The target is a helix-turn-helix domain-containing protein, and the sequence used here may represent a single domain of it. The binding site runs along its long N-terminal helix and extends onto a helix near its C-terminus.

Target sequence: MDAMFEAFESLKQEIIQEVLSEVRKELADVKQTNQVSNKTIGVKEACEIIGMSRNPFMAIVKAGKIPYHMAGTHFRFDQRDIEYYKAKMKVKKKVKGISA

The starting design is a two-helix minibinder of 78 residues: PKSEFEREVKREIAEVAKEKVKEKFAELKLEMYKEVRRRSGGSPEKYREYYPEYKRFAKNLDKAKKELYREIDSLANN

Backbone model:
């Protein structure tokens, strides 16, 4: 009987360590992104960094999911915010990939 | 200095991790209940013997989940 309890307690600890390890790795990626130069970029460069075409990128921007400011009629972005969004996409992609 | 969007991304990481914990712990709890049923073999006497271990584990699991959520939040807020 205690062997069953101890086996399941061990599996619990494995899950805890796996989750914490993954969270620490993801947060380290975000912290490393914070060390990127604070550079203002346009839509073309933002699309290149994210790896997304212009139309779907602009849909995300207009939905308010990526911070921006306007320079006249031109959309401008903090490069760090573009890198943060890229990291966010990576996290969501891992969740979907697990399902597949 | 940290941006508001950086804080939002960290919060998203924490929420995804908590959802994963919820799913994995629910699965683990169910697997232990199944093992209790399997070992009991339909015997009410054996079920009464094994079920308290399941209850203890389920309680420990709920406690561990709360502690893990707090640790995840702490990591994301630093």
């Amino acid at each position: 009987m205690d062997a069953m309890f101890e086996a399941f307690e061990s599996l619990k600890q494995e899950i805890i360590q796996e989750v914490l390890s993954e969270v620490r790795k993801e947060l380290a990626d975000v912290k490393q992104t914070n060390q990127v130069s604070n550079k203002t970029i346009g839509v073309k460069e933002a699309c290149e960094i994210i790896g997304m075409s212009r139309n779907p990128f602009m849909a995300i921007v207009k939905a308010g999911k990526i911070p921006y400011h306007m320079a006249g009629t031109h959309f401008r972005f903090d490069q760090r915010d573009i890198e943060y969004y890229k990291a966010k996409m990576k996290v969501k992609k891992k969740v979907k990939g697990i399902s597949a | 200095p940290k941006s508001e969007f950086e804080r939002e991304v960290k919060r998203e990481i924490a929420e995804v991790a908590k959802e994963k914990v919820k799913e994995k712990f629910a699965e683990l709890k169910l697997e232990m209940y199944k093992e209790v049923r399997r070992r009991s073999g339909g015997s009410p006497e054996k079920y009464r013997e094994y079920y308290p271990e399941y209850k203890r584990f389920a309680k420990n699991l709920d406690k561990a989940k709360k502690e893990l959520y707090r640790e995840i939040d702490s990591l994301a807020n630093n």

All structures and binding outcomes described here come from computation, not from experiment. Each round mutates the parent sequence, meaning the best design so far, and mutations carry forward only when they improve on it.

## Round 1

Glu31→Arg reverses a charge on the binder's first helix, where the glutamate rests against target Phe8. The mutation appears inconsequential for predicted binding. Arginine keeps the contact, probably because either side chain can lay its methylene groups against the ring.

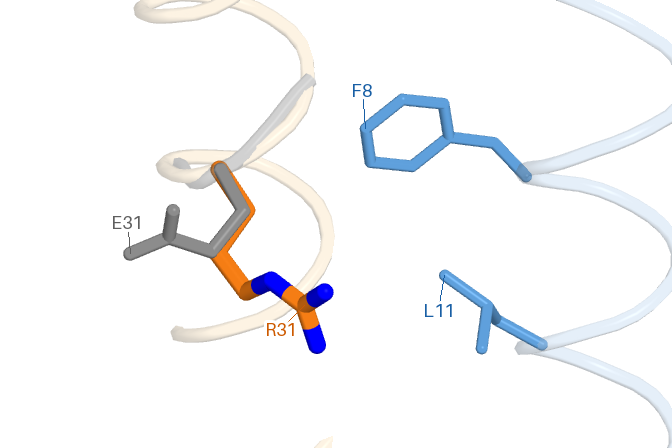
Glu31→Arg near target Phe8 and Leu11 (blue), with the old side chain in gray, the new in orange, and the old binder laid onto the new pose. These views use one predicted model apiece and draw its polar contacts as dashes; the description keeps to bonds found in a majority of the models.

## Round 2

Lys10→Arg alters a first-helix residue lying against target Leu27 and Val30. If tested, it is expected to come out level with the parent sequence. Both contacts persist, consistent with exchanging one long, positive side chain for another.

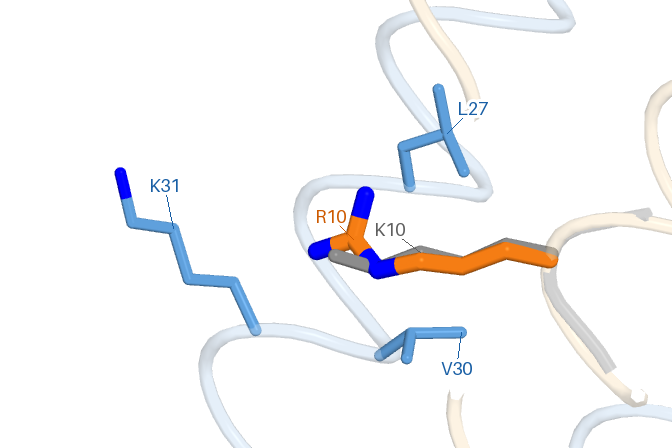
Lys10→Arg beside target Leu27, Val30 and Lys31.

## Round 3

Val21→Phe enlarges a side chain touching target Val19, while Leu28→Glu replaces one nestled among target Phe8, Leu11, Lys12 and Ile15. The modelled effect on binding is a probable impairment.

The phenylalanine additionally reaches target Ile15. The glutamate hydrogen-bonds to the backbone of target Lys12 but loses Phe8 and Ile15. A charge in this largely nonpolar patch is a plausible cause, although neither mutation is tested alone.

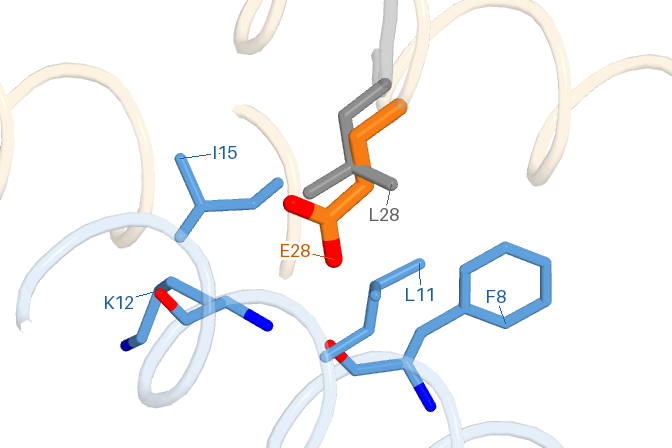
Leu28→Glu among target Phe8, Leu11, Lys12 and Ile15.

## Round 4

Glu8→Ser, Arg56→Asn and Glu71→Asp shorten three side chains. Binder Glu8 grazes target Lys88, Arg56 leans on target Phe5, and Glu71 meets target Leu20 and forms a salt bridge with target Arg24. The set appears neutral for predicted binding. All three replacements make only marginal contact and the salt bridge disappears, suggesting that these interactions contribute little.

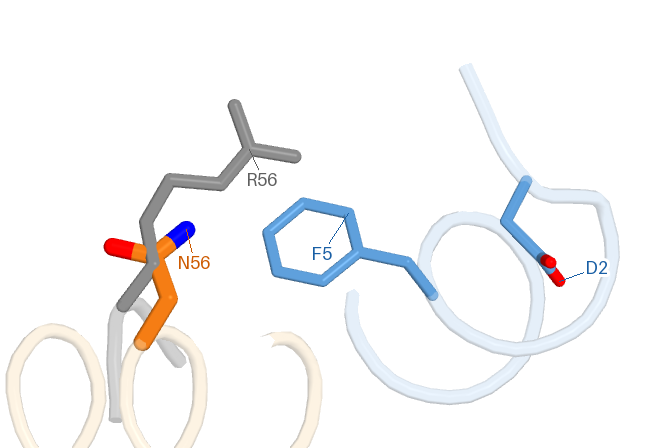
Arg56→Asn near target Asp2 and Phe5.

## Round 5

Met32→Phe changes a first-helix contact with target Met4, Phe5 and Phe8, and Asn60→Ser changes a second-helix hydrogen-bond partner of target Glu9. In a test, the pair would be expected to match the parent sequence.

Phenylalanine keeps all three neighbours, and serine bonds to both target Glu9 and Lys12. Nearby losses, including binder Phe57 against target Lys12, may offset any gain.

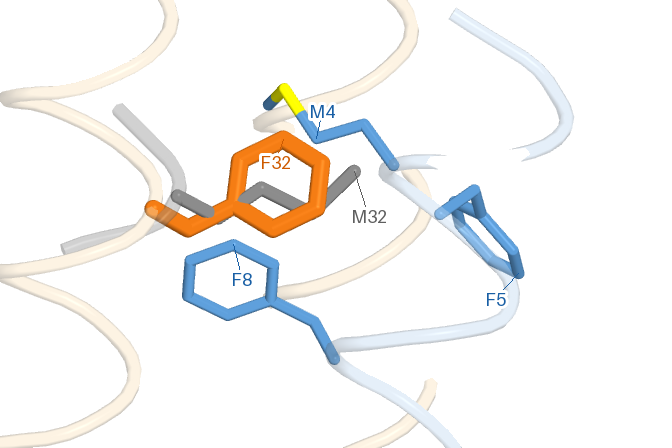
Met32→Phe against target Met4, Phe5 and Phe8.

## Round 6

Asn60→Gln lengthens the amide that hydrogen-bonds to target Glu9. The prediction is a probable wash. Glutamine loses the bond and only brushes target Phe5, so that bond seems dispensable.

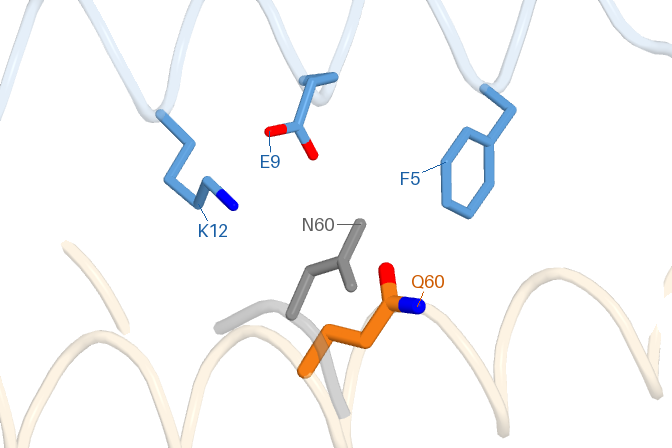
Asn60→Gln near target Phe5, Glu9 and Lys12.

## Round 7

Glu31→Asp and Arg56→Ile alter contacts with target Phe8 and Phe5, respectively, while Ala76→Arg replaces a residue just within reach of target Leu27. Together they appear to leave predicted binding unchanged. Both ring contacts survive and the new arginine stays peripheral, which may explain the tolerance for such different chemistry.

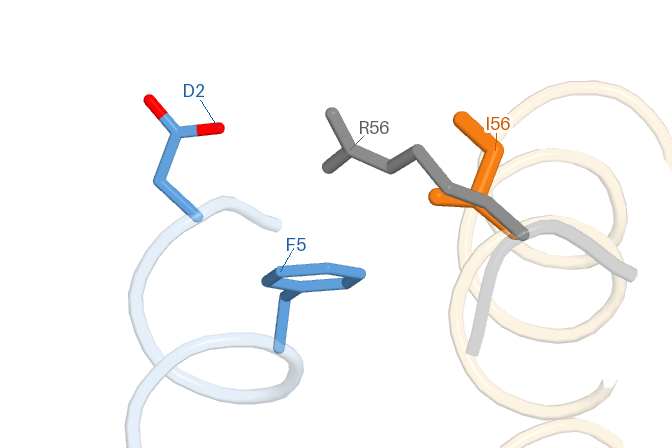
Arg56→Ile near target Asp2 and Phe5.

## Round 8

Pro1→Val changes the binder's N-terminal residue, which skims target Arg80, and Tyr50→Glu removes a ring resting on target Met1. If tested, this design is predicted to tie with the parent sequence. Valine finds no lasting partner, and glutamate only grazes target Met4. Both positions probably lie at the margins of the interface.

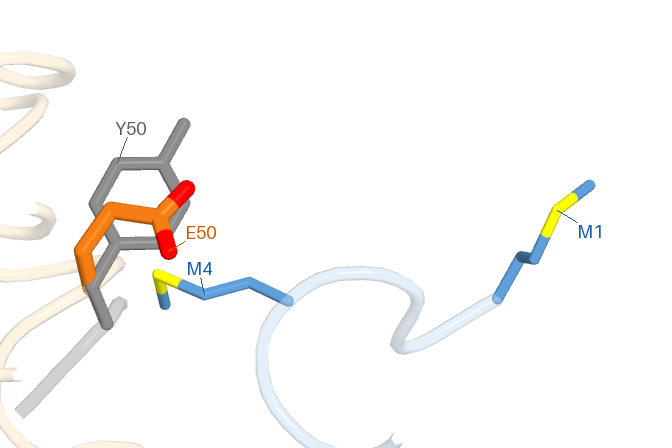
Tyr50→Glu near target Met1 and Met4.

## Round 9

This round combines Phe5→Leu, Leu68→Pro and Ala76→Leu. Binder Phe5 sits among target Pro67, Asp81, Tyr84 and Tyr85, Leu68 covers target Ile16 and Leu20, and Ala76 scarcely reaches target Leu27. The computed result is probably no change in binding.

Binder Leu5 keeps all four partners, Pro68 keeps only target Ile16, and Leu76 settles against target Leu27. Gains and losses may balance, though the contacts do not explain why proline, usually disruptive in a helix, is tolerated.

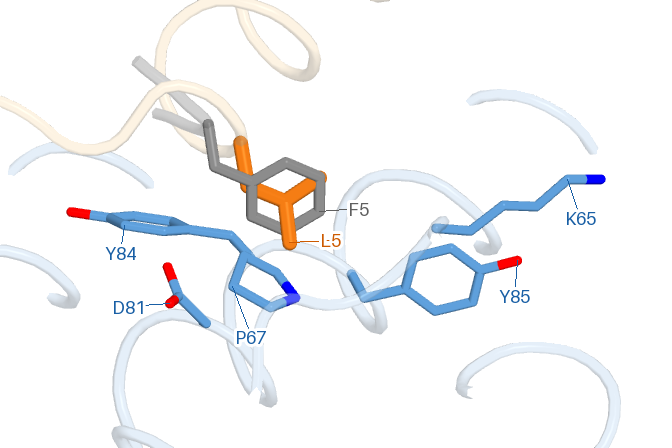
Phe5→Leu among target Pro67, Asp81, Tyr84 and Tyr85.

## Round 10

Glu6→Asn shortens a residue that touches target Val30 and hydrogen-bonds to target Tyr84, while Asn60→Arg replaces the partner of target Glu9. The pair appears inconsequential for modelled binding.

Asparagine retains only a contact with target Tyr84, without the bond. Arginine forms a salt bridge with target Glu9 but approaches target Lys12, so attraction and repulsion may cancel.

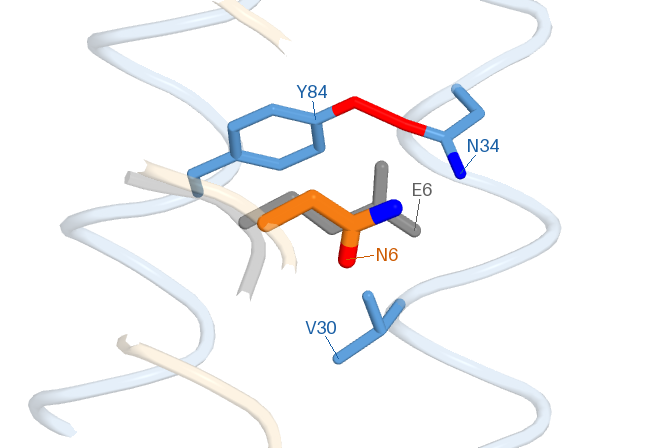
Glu6→Asn near target Val30, Asn34 and Tyr84.

## Round 11

Glu35→Gln neutralizes a first-helix residue lying against target Met4 and Phe8. By prediction, it should finish level with the parent sequence. Glutamine keeps target Phe8, while target Met4 loses contact with binder positions 32, 35 and 36, suggesting that close packing around this methionine is not essential.

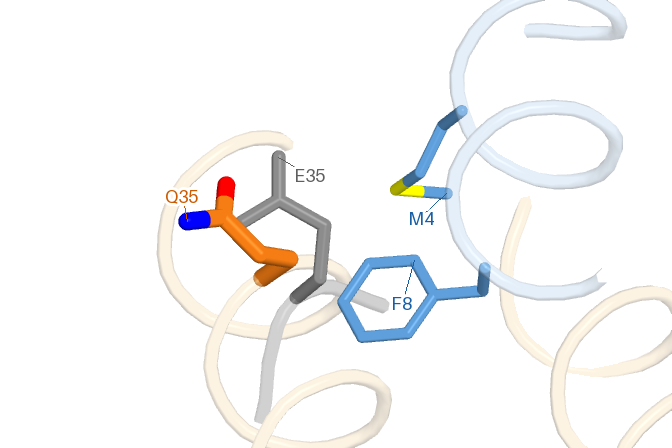
Glu35→Gln beside target Met4 and Phe8.

## Round 12

Phe5→Met replaces the ring in the pocket formed by target Pro67, Asp81, Tyr84 and Tyr85, and Asn60→Ser again shortens the partner of target Glu9. The prediction is a probable improvement, and both mutations enter the parent sequence.

Methionine keeps all four pocket contacts, and serine hydrogen-bonds to target Glu9 and Lys12. Binder Glu12 also gains target Val91, and binder Glu53 bonds to the backbone of target Phe5. Flexible methionine may fit the pocket better than a rigid ring. Serine brings no net gain in round 5, but its companion mutation differs there, so the credit remains unassigned.

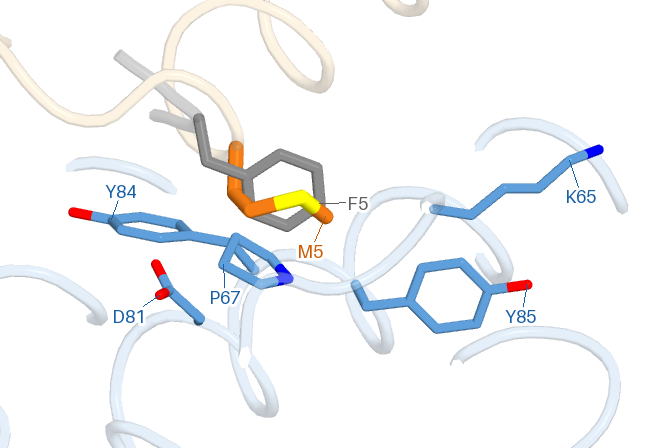
Phe5→Met among target Pro67, Asp81, Tyr84 and Tyr85.

## Round 13

Ser3→Phe, Ile13→Asn and Met32→Val are made together. In the parent sequence, loop residue Ser3 hydrogen-bonds to target Asp81, Ile13 contacts target Glu26, Leu27 and Val91, and Met32 touches target Met4 and Phe8. The combination appears detrimental to predicted binding.

Phenylalanine makes no stable contact, asparagine keeps only target Glu26, and valine lies against target Phe5 and Phe8. Losing the nonpolar bridge that isoleucine makes between two target helices is a plausible cost, though the other mutations may contribute.

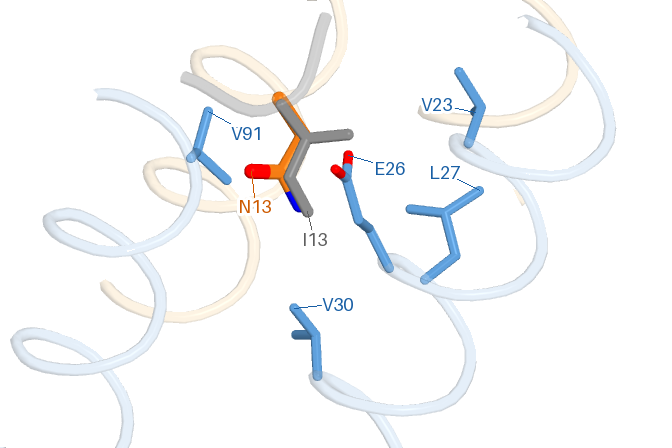
Ile13→Asn among target Val23, Glu26, Leu27 and Val91.

## Round 14

Ile13→Met changes the same bridging residue, Val36→Leu enlarges a neighbour of target Met4, and Arg56→Trp replaces a side chain that touches target Phe5 and now pairs with target Asp2. If tested, the design is expected to fall behind the parent sequence.

Methionine preserves the contacts with target Glu26, Leu27 and Val91, but neither leucine nor tryptophan stays in touch with the target. Binder Leu28 also loses target Phe8. The bulkier residues may fit poorly near the target's N-terminus, although no single cause is isolated.

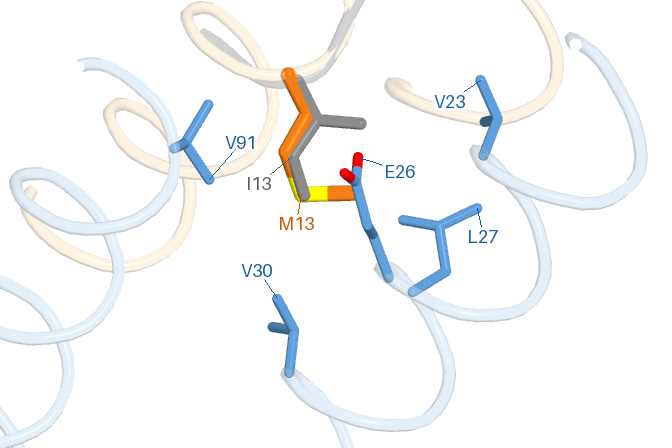
Ile13→Met among target Val23, Glu26, Leu27 and Val91.

## Round 15

The mutations are Lys10→Arg, Met32→Phe and Glu71→Tyr. Binder Lys10 touches target Leu27 and Val30, Met32 touches target Met4 and Phe8, and Glu71 touches target Leu20. The modelled effect is a probable gain in binding, and all three carry forward.

Arginine keeps target Leu27, phenylalanine adds target Phe5, and tyrosine covers target Leu20 while hydrogen-bonding to target Arg24. A ring tipped with a hydroxyl suits that mixed surface. The first two mutations give no gain in rounds 2 and 5, which hints at tyrosine, but the parent sequence has since changed and the effect may be joint.

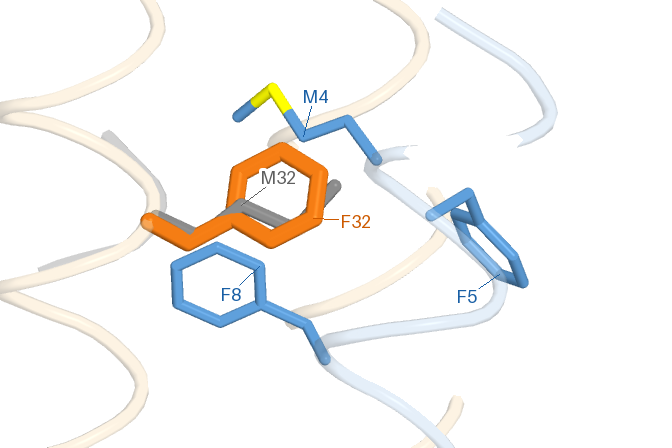
Met32→Phe beside target Met4, Phe5 and Phe8.

## Round 16

Lys24→Leu alters a contact with target Ile15, Val36→Ile enlarges a residue skimming target Met1 and Met4, and Ser60→Asn reverts the partner of target Glu9 and Lys12. The set appears to make no difference to predicted binding.

Leucine keeps target Ile15, isoleucine remains marginal, and asparagine bonds only to target Glu9. Binder Lys20 loses its salt bridge with target Glu22, suggesting that this pairing adds little.

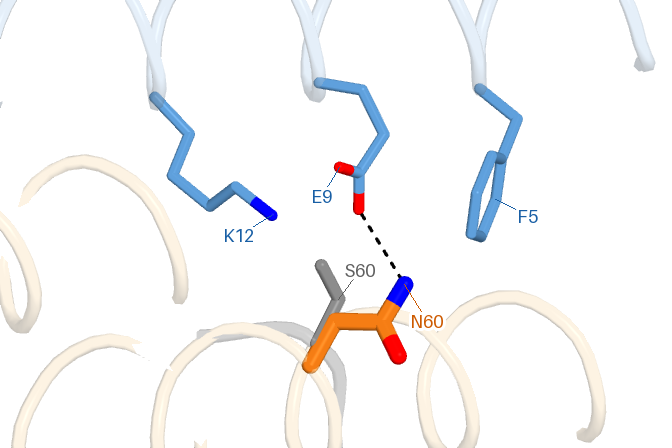
Ser60→Asn near target Phe5, Glu9 and Lys12.

## Round 17

Glu31→Arg is repeated on the current parent sequence, where the glutamate again lies against target Phe8. A test would be expected to show no difference. Arginine retains the contact, reinforcing the inference that the sign of the charge matters little here.

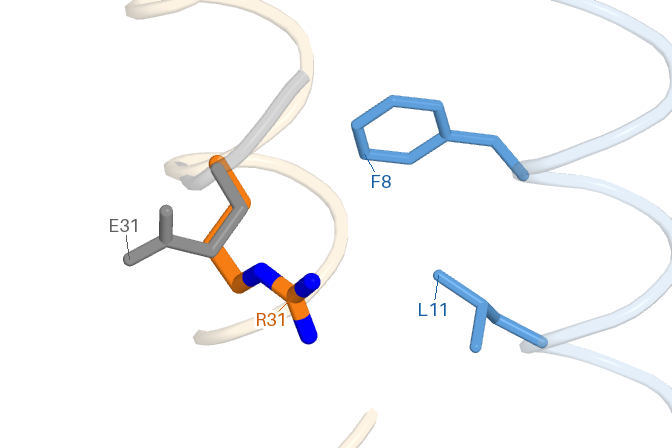
Glu31→Arg beside target Phe8 and Leu11.

## Round 18

Met5→Tyr changes the residue held by target Pro67, Asp81, Tyr84 and Tyr85. Alongside it, Glu8→Gln neutralizes a salt-bridge partner of target Lys88, and Phe32→Ser removes the ring against target Met4, Phe5 and Phe8. The prediction is a probable impairment of binding.

Tyrosine keeps only target Tyr84, serine keeps only target Phe8, and the salt bridge is gone. Tyrosine may be too long or polar for the pocket, and serine too small and polar for the aromatic patch, but their effects cannot be separated.

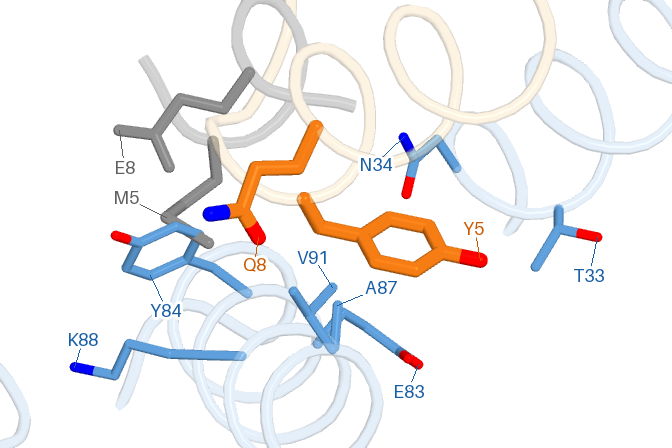
Met5→Tyr and Glu8→Gln near target Asn34, Tyr84, Ala87 and Lys88.

## Round 19

Lys20→Gln removes the charge from a first-helix residue that rests on target Val19 and forms a salt bridge with target Glu22. It appears beneficial to predicted binding and is kept.

Glutamine gives up both interactions and lightly touches target Lys94, which now also lies against binder Val16. Removing a positive charge may let the target's lysine-rich C-terminal region approach more closely, outweighing the lost salt bridge.

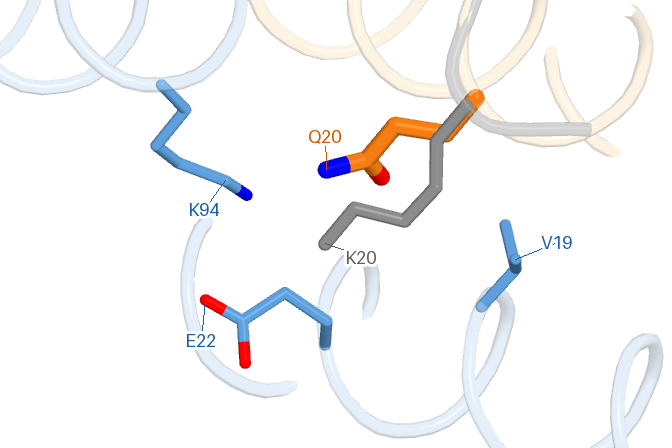
Lys20→Gln near target Val19, Glu22 and Lys94.

## The final design

The best design comes from round 19 and is predicted to bind far better than the starting design. It carries Phe5→Met, Lys10→Arg, Lys20→Gln, Met32→Phe, Asn60→Ser and Glu71→Tyr.

Final sequence: PKSEMEREVRREIAEVAKEQVKEKFAELKLEFYKEVRRRSGGSPEKYREYYPEYKRFAKSLDKAKKELYRYIDSLANN

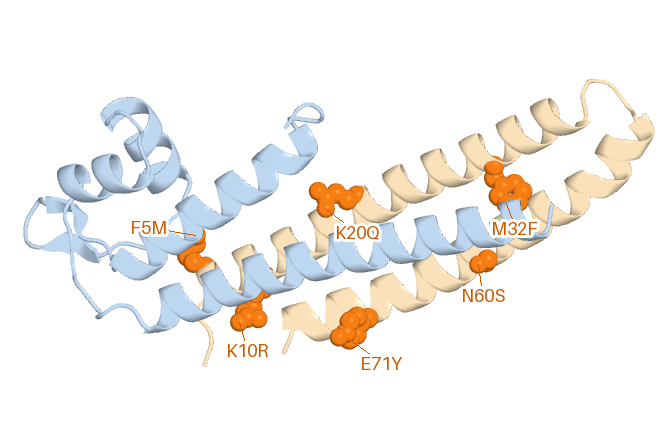
The final complex, with the target in pale blue, the binder in pale orange, and side chains that differ from the start as orange spheres.

## What the target wants from a binder

The predictions favor a line of nonpolar anchors along the binder's first helix: methionine at position 5 in the pocket by target Tyr84 and Tyr85, isoleucine at 13 between target Leu27 and Val91, leucine at 28 against target Phe8 and Ile15, and phenylalanine at 32 beside target Phe5 and Phe8. Binder Val9, Phe25 and Phe57 also pack broadly against the target, though they are never varied.

Around this core, the favored design has serine at binder position 60, bonding to target Glu9 and Lys12, tyrosine at 71, spanning target Leu20 and Arg24, and neutral glutamine at 20, near target Lys94. Only the glutamine's benefit is shown in isolation. Binder position 31 accepts either charge, and several individual salt bridges seem expendable.

The predictions disfavor combinations that put polar or charged residues at binder positions 13, 28 or 32, tyrosine at 5, or added bulk at 36 and 56. Each of these warnings rests on grouped mutations, but together they argue for preserving a close nonpolar fit before adding charged contacts.